# Tuning a minibinder against a YceI-like protein

A phenylalanine on one of the target's helices offers a broad aromatic ring to an approaching binder. The surrounding site includes acidic side chains, hydrophobic strand residues and a loop bearing a lysine and a methionine. The target is a lipid/polyisoprenoid-binding YceI-like domain-containing protein, and its partner here is a helical minibinder of 80 residues.

Target sequence: MPTFSTKECAWAHVSVTLLGRTIVGLRGFEFKKTVEKEHLYAAGDLPIDIQSGQQKFEGNLKLLKFEVDMLNDAAASANYTDILEVPHDLIVITCDYKKRDTDPTRTITVSGVAFNELTLTMEQNAKMTEVTLPFLAMNIEYSN

Starting binder: SDEAVYEAIAGMSLEEQQALFESQFLELFEEETAGIKDEEEVQRMYEEMMAFVREFFKDLAQNEELLNYYLSNFYIYLRN

Structure prediction before any mutation:
Amino acid sequence: MPTFSTKECAWAHVSVTLLGRTIVGLRGFEFKKTVEKEHLYAAGDLPIDIQSGQQKFEGNLKLLKFEVDMLNDAAASANYTDILEVPHDLIVITCDYKKRDTDPTRTITVSGVAFNELTLTMEQNAKMTEVTLPFLAMNIEYSN
Amino acid sequence: SDEAVYEAIAGMSLEEQQALFESQFLELFEEETAGIKDEEEVQRMYEEMMAFVREFFKDLAQNEELLNYYLSNFYIYLRN
Repeated sequence: MPTFSTKECAWAHVSVTLLGRTIVGLRGFEFKKTVEKEHLYAAGDLPIDIQSGQQKFEGNLKLLKFEVDMLNDAAASANYTDILEVPHDLIVITCDYKKRDTDPTRTITVSGVAFNELTLTMEQNAKMTEVTLPFLAMNIEYSN
Repeated sequence: SDEAVYEAIAGMSLEEQQALFESQFLELFEEETAGIKDEEEVQRMYEEMMAFVREFFKDLAQNEELLNYYLSNFYIYLRN
């Protein structure tokens, strides 16, 4: 189960910014935040604390195949082979959304984004085929 | 230049931007379906694509800055 998904929103706009330029405007975005938790024990059978470990931010974008081409073209213009090779410091995902039509617009900013998988279909390389682009992230911020 | 494209599209009316947006998708559609002989299948695909495109344009048009970036980047992509 994702922590956030645009499928649950009445309205959402998703964009990817690479090297300070907005590249695509997508409608499909979800992410999952996970925090490791462990009980801390001492001499007794019962825990004395619950400790938080590493945080993990991961998600995926839903976009059209030609939009993946646009991301790869942007990466190439900056002398990277493809979007997977772009350093995470250079990629930001922004999502403006409303859970319900009556809610104010809110923003999620995902920073330090690394795309870590690109799977191409063998069928025709259709430009309008929907593709899922998974990513890892360094941080996620929510606006008021 | 890319900046000239962004400025030109920002100067269009919303009606002109929608026509451009639809024509960009139609260009891809025609390329993708050029080998399909079944006219009824192509017509069905066209109707599904245009329904998607019109809905997508409505969503993008809620944010004029995002719409401009999308139209501009798509235009530049098609020329390359």

Nothing here is measured in a lab: every structure and outcome is a computed prediction. Each mutant is built on the best design so far, called the baseline, and compared with it.

## 1. F29I

The starting design has no reliably modelled position on the target, so the contacts of its Phe29, in helix 2, are unknown. Does F29I damage the interface?

Yes, predicted binding suffers, and Phe29 stays. The mutant cannot be placed with confidence either, so there are no contacts to explain the decline.

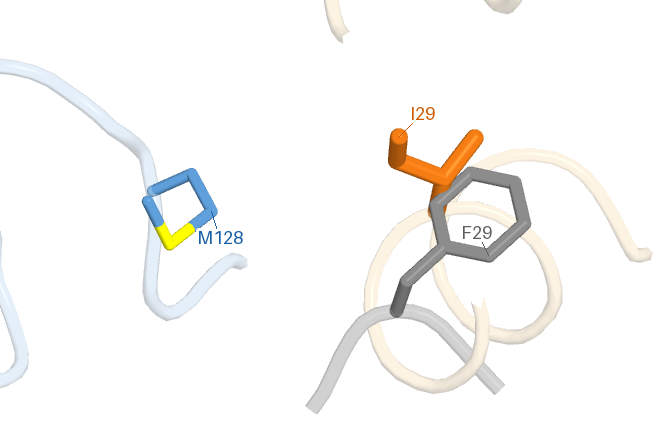
F29I beside target Met128, with the old side chain in gray, the new one in orange and the target in blue. Dashes in these pictures mark polar contacts in a single prediction; only those that persist from model to model count as bonds in the text.

## 2. E32D

Binder Glu32, also in helix 2, likewise has no trustworthy contacts. E32D keeps its negative charge and shortens it by one carbon. Gain, loss, or wash?

A large predicted gain, and E32D enters the baseline. Asp32 hydrogen-bonds to the backbone of target Lys127 and Met128 and rests against Lys127. The shorter side chain probably holds its carboxylate at a good distance from the loop's backbone NH groups, with less flexibility to give up.

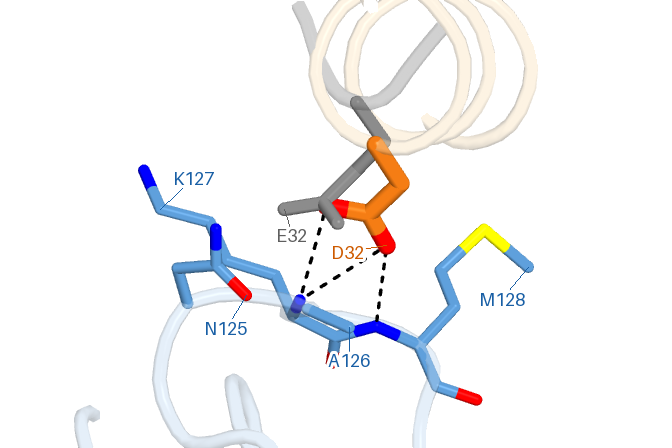
E32D with target Asn125, Ala126, Lys127 and Met128.

## 3. Y69I/N80Q

Binder Tyr69, in helix 4, lies against target Thr22, while Asn80, at the binder's tail, has no consistent partner. Say we engineer in Y69I/N80Q: gain, loss, or no real change?

A predicted gain, and both substitutions carry forward. Ile69 still meets target Thr22, and Gln80 grazes target Asp73. Binder Glu31 and Tyr77 also pick up contact with target Lys127. The binder may be settling differently, but neither substitution can be credited alone.

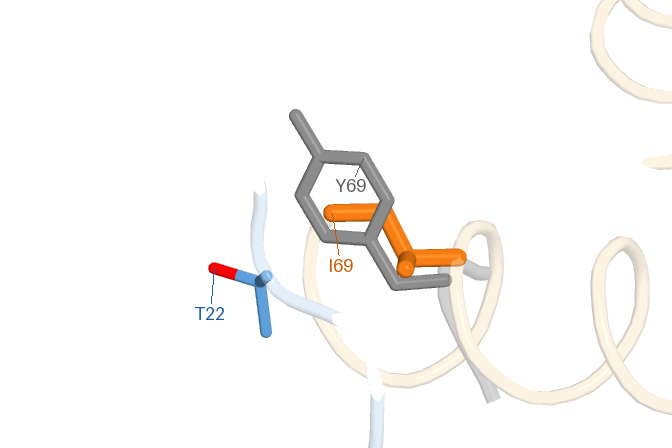
Y69I with target Thr22.

## 4. D32V

In this baseline, binder Asp32 touches target Ala126 and Lys127 and hydrogen-bonds to the backbone of Lys127 and Met128. Would D32V be worth keeping?

No, predicted binding declines sharply. Val32 touches target Asn125 instead. Binder Asn73 also loses its hydrogen bond to the backbone of target Ile23, and binder Tyr77 parts from target Lys127. Valine is close to aspartate in size, but its side chain cannot hydrogen-bond, which likely releases the loop.

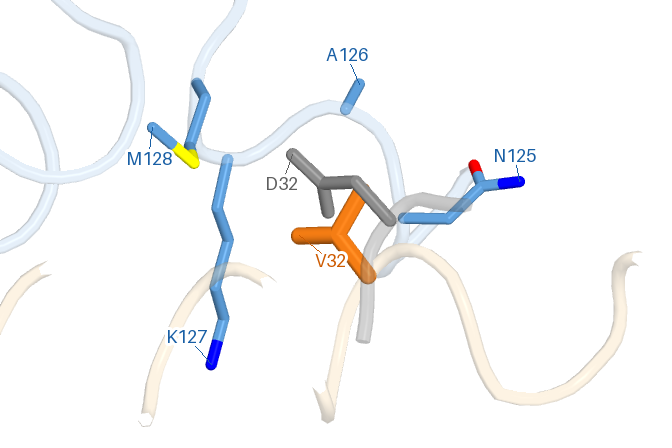
D32V with target Asn125, Ala126, Lys127 and Met128.

## 5. Y77Q

Binder Tyr77, in helix 4, nestles among target Phe66, Asp69, Met70 and Lys127, and hydrogen-bonds to Asp69. Would the Y77Q mutant bind better or worse than the baseline?

Far worse, by prediction. Gln77 still touches target Asp69 and Met70, but misses Phe66 and Lys127 and moves its hydrogen bond to Asp73. Binder Glu31 and Asp32 also stop leaning on target Lys127. A new polar link apparently cannot replace a ring that spans the target's helix and loop.

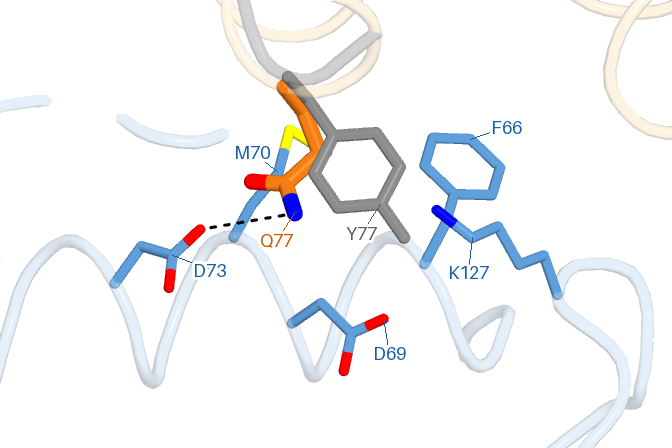
Y77Q with target Phe66, Asp69, Met70, Asp73 and Lys127.

## 6. Y77D

Y77D puts a short acid in place of the binder ring that lies against target Phe66 and Asp69. Does it harm the interface?

Yes, binding is expected to suffer badly, and the binder no longer has a dependable modelled position. Losing the ring is a likely cause, and repulsion from target Asp69 and Asp73 may add to it.

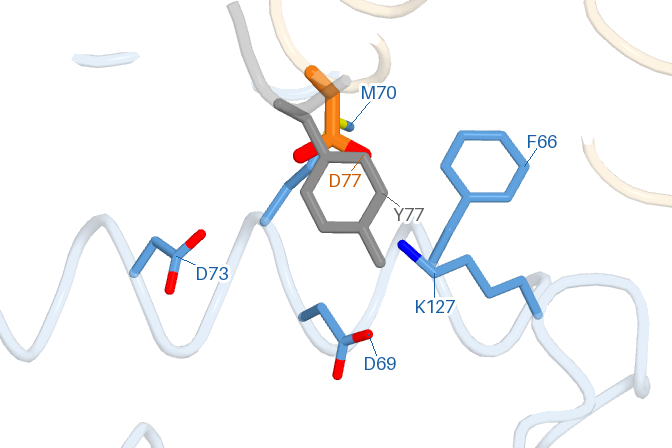
Y77D with target Phe66, Asp69, Met70, Asp73 and Lys127.

## 7. Y77A

Y77A trims the same binder tyrosine to a methyl group, removing both its ring and the hydroxyl available to target Asp69. A quick check: gain, loss, or wash?

A large predicted loss, again with no convincing placement on the target. Alanine is uncharged and comfortable in helices, so simply losing the tyrosine's interactions seems enough to do the damage.

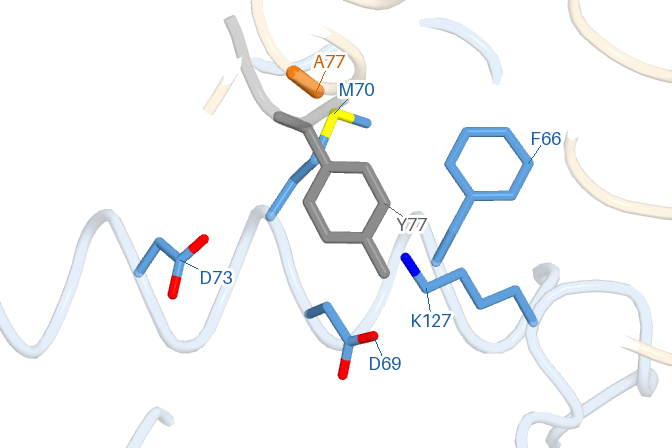
Y77A with target Phe66, Asp69, Met70, Asp73 and Lys127.

## 8. Q62L

Binder Gln62, in helix 3, lies against target Trp11 and hydrogen-bonds to it. Suppose we make Q62L: does binding rise, fall or hold?

No real change is predicted, and the baseline keeps Gln62. Leu62 touches target Trp11 without the hydrogen bond, while binder Glu31 loses contact with target Lys127. The bond may be worth little, or hydrophobic contact with the tryptophan ring may compensate.

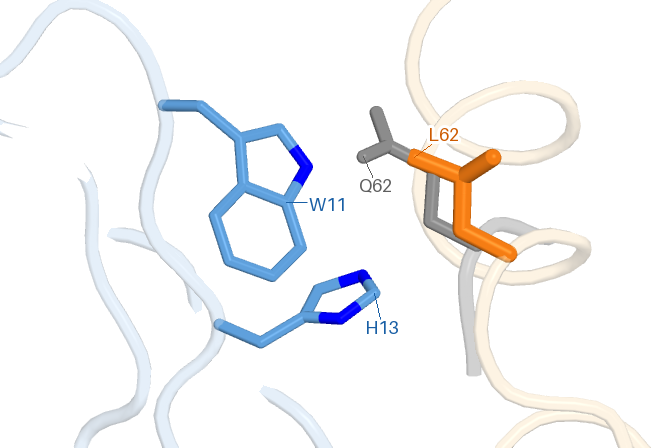
Q62L with target Trp11 and His13.

## 9. F25I

Binder Phe25, in helix 2, touches both Phe66 and Met128 of the target. Is F25I worth adopting?

No, predicted binding falls steeply. Ile25 keeps target Met128 but loses Phe66. Other contacts shuffle: binder Phe56 gains target Leu26, binder Tyr70 trades target Gly25 for Phe66, and binder Glu31 and Phe52 lose target Lys127 and Leu64, respectively. Hydrophobicity alone seems insufficient here without the reach and flat face of a ring.

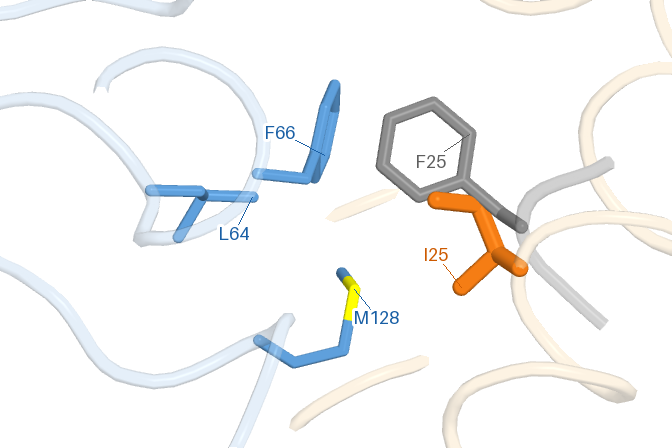
F25I with target Leu64, Phe66 and Met128.

## 10. Y77L

Y77L places a sizeable aliphatic side chain where binder Tyr77 meets target Phe66, Asp69, Met70 and Lys127. Better or worse than the baseline?

Much worse in the prediction. Leu77 retains the target's hydrophobic Phe66 and Met70 but loses Asp69 and Lys127, and binder Asp32 no longer rests against that lysine. Glutamine and leucine each mimic part of tyrosine, which suggests that this position needs the ring and its polar tip together.

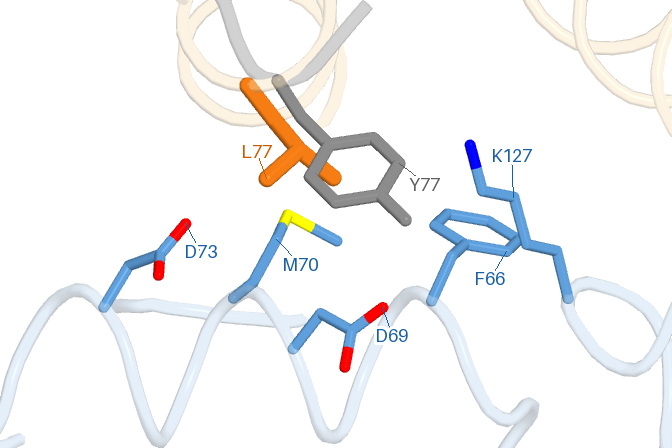
Y77L with target Phe66, Asp69, Met70, Asp73 and Lys127.

## 11. L60K

Binder Leu60, in helix 3, only brushes target His13. Does L60K damage the interface?

Yes, modelled binding weakens, so Leu60 remains. Lys60 touches target Gly25, while binder Glu31 and Tyr70 lose packing against target Lys127 and Glu67, respectively. A charge may be awkward beside the target's nonpolar Val24 and Leu26.

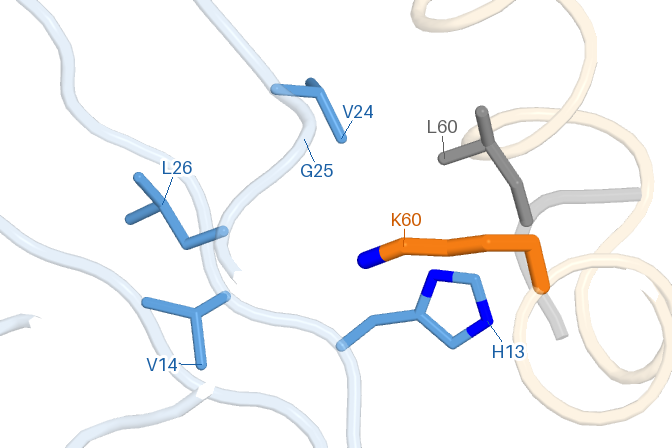
L60K with target His13, Val14, Val24, Gly25 and Leu26.

## 12. F74T

Binder Phe74, in helix 4, sits against target Phe66. F74T exchanges its ring for a small, branched, polar side chain. Gain, loss, or wash?

A computed gain, and F74T joins the baseline. Thr74 still reaches target Phe66. Binder Phe56 now meets target Leu26, and binder Leu66 and Ile69 meet target Val24. In exchange, binder Tyr70 leaves target Gly25, and binder Asn73 loses its hydrogen bond to the backbone of target Ile23. Less bulk may let the binder settle against the target's hydrophobic residues.

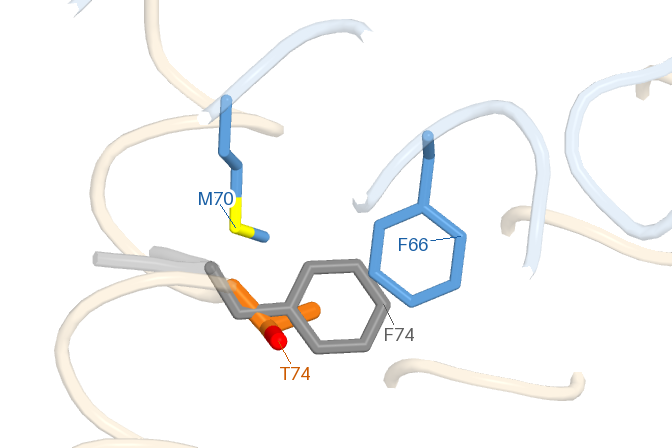
F74T with target Phe66 and Met70.

## 13. Y70I

Binder Tyr70, in helix 4, stretches across target Val24, Leu26, Phe66 and Glu67, hydrogen-bonding to Glu67. Say we introduce Y70I: gain, loss, or no real change?

A predicted loss. Ile70 reaches only target Val24 and Leu26. Binder Asp32 gains packing with target Met128, but binder Phe25, Met49 and Phe52 lose target Leu64, Met128 and Arg27, respectively. Isoleucine probably falls short because it has neither the length nor the hydroxyl to engage target Glu67.

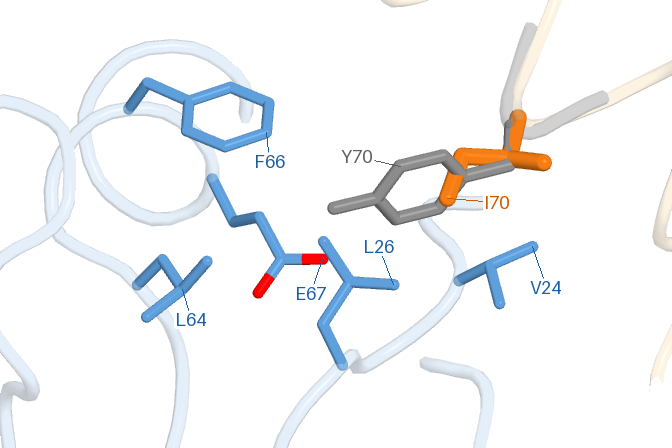
Y70I with target Val24, Leu26, Leu64, Phe66 and Glu67.

## 14. L60Y

In the current baseline, binder Leu60 rests against target His13. Would L60Y be worth keeping?

Not especially: predicted binding barely changes, and Leu60 stays. Tyr60 touches target His13, Val24 and Leu26 and hydrogen-bonds to the backbone of Gly25. Binder Asn63 also meets target His13 and hydrogen-bonds to it. The contacts do not explain why these additions bring no benefit.

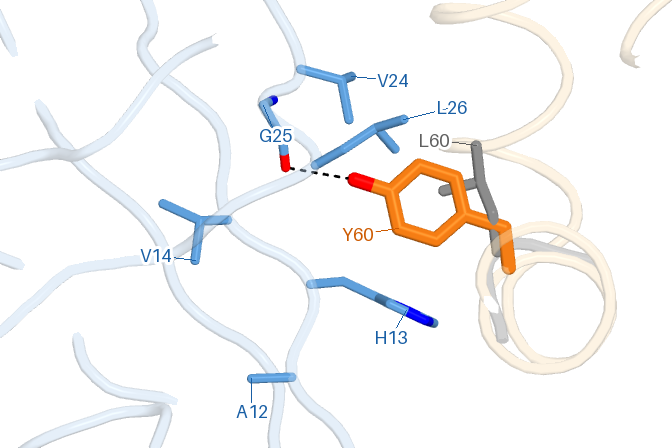
L60Y with target Ala12, His13, Val14, Val24, Gly25 and Leu26.

## 15. D32V

With Thr74 in the binder, its Asp32 still touches target Ala126 and Lys127 and bonds to the backbone of Lys127 and Met128. Does D32V bind better or worse than this baseline?

Far worse, as modelled. Val32 contacts target Asn125 and Met128 without hydrogen bonds. Binder Leu28 loses target Lys127, and binder Tyr70 and Thr74 both lose target Phe66. The same result in a second background supports the idea that aspartate anchors the binder to the loop.

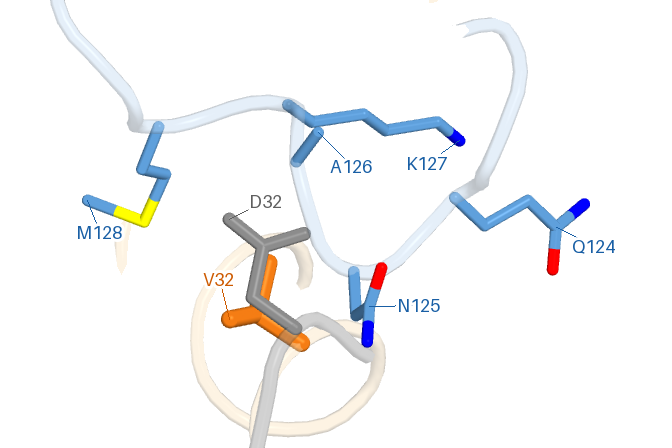
D32V with target Gln124, Asn125, Ala126, Lys127 and Met128.

## 16. Y70V

Y70V puts a small hydrophobic residue where binder Tyr70 links target Val24 and Leu26 with Phe66 and Glu67. Does the interface suffer?

Yes, binding is predicted to weaken. Val70 keeps only target Val24, while binder Phe25 and Thr74 lose target Leu64 and Phe66, respectively. As with isoleucine, the shorter reach and missing hydrogen bond are likely responsible.

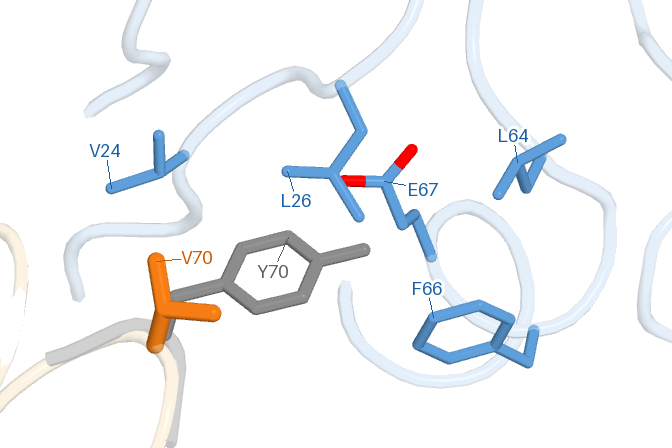
Y70V with target Val24, Leu26, Leu64, Phe66 and Glu67.

## 17. F56S

Binder Phe56, in helix 3, lies against Leu26 and Arg27 in a target loop. F56S makes it small and polar. Gain, loss, or wash?

A predicted gain, and F56S is kept. Ser56 retains target Leu26 but not Arg27. Binder Phe52 now reaches target Leu26 too, while binder Tyr70 loses target Phe66. Removing one ring may give the neighboring Phe52 room to fit better.

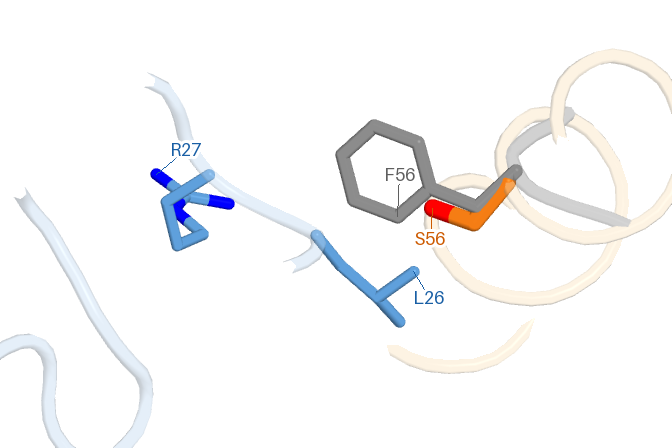
F56S with target Leu26 and Arg27.

## What this target wants

The best design overall is E32D/F56S/Y69I/F74T/N80Q. It has a confidently modelled interface and is predicted to bind far better than the start.

Final binder: SDEAVYEAIAGMSLEEQQALFESQFLELFEEDTAGIKDEEEVQRMYEEMMAFVRESFKDLAQNEELLNIYLSNTYIYLRQ

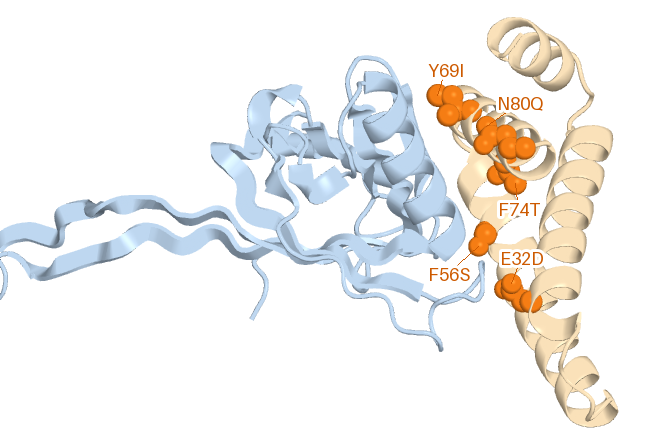
The final complex, with the target in pale blue, the binder in pale orange and the side chains that differ from the start as orange spheres.

The predictions favor a binder that holds both the target's Lys127–Met128 loop and the helix carrying Phe66. At binder position 32 they favor aspartate, which hydrogen-bonds to the loop backbone, over longer glutamate or nonpolar valine. Binder Phe25 bridges target Phe66 and Met128, and binder Tyr77 spans helix and loop while bonding to target Asp69. Every replacement tried for these two rings carries a large predicted cost.

Binder Tyr70 adds support by reaching from target Val24 to Glu67, which shorter hydrophobic residues fail to do. Binder Phe29, preferred over isoleucine in the starting design, ends up against target Met128. Binder Glu31 forms a salt bridge with target Lys127, though its contribution is untested.

Bulk is not favored everywhere: threonine at binder position 74 and serine at 56 both outperform phenylalanine. Ile69 and Gln80 are supported only as a pair. Binder position 62 tolerates leucine, and 60 tolerates tyrosine but does worse with lysine. Above all, the predictions favor preserving the short acid at the loop and the rings that bridge separate parts of the target, and avoiding smaller hydrophobic stand-ins for either.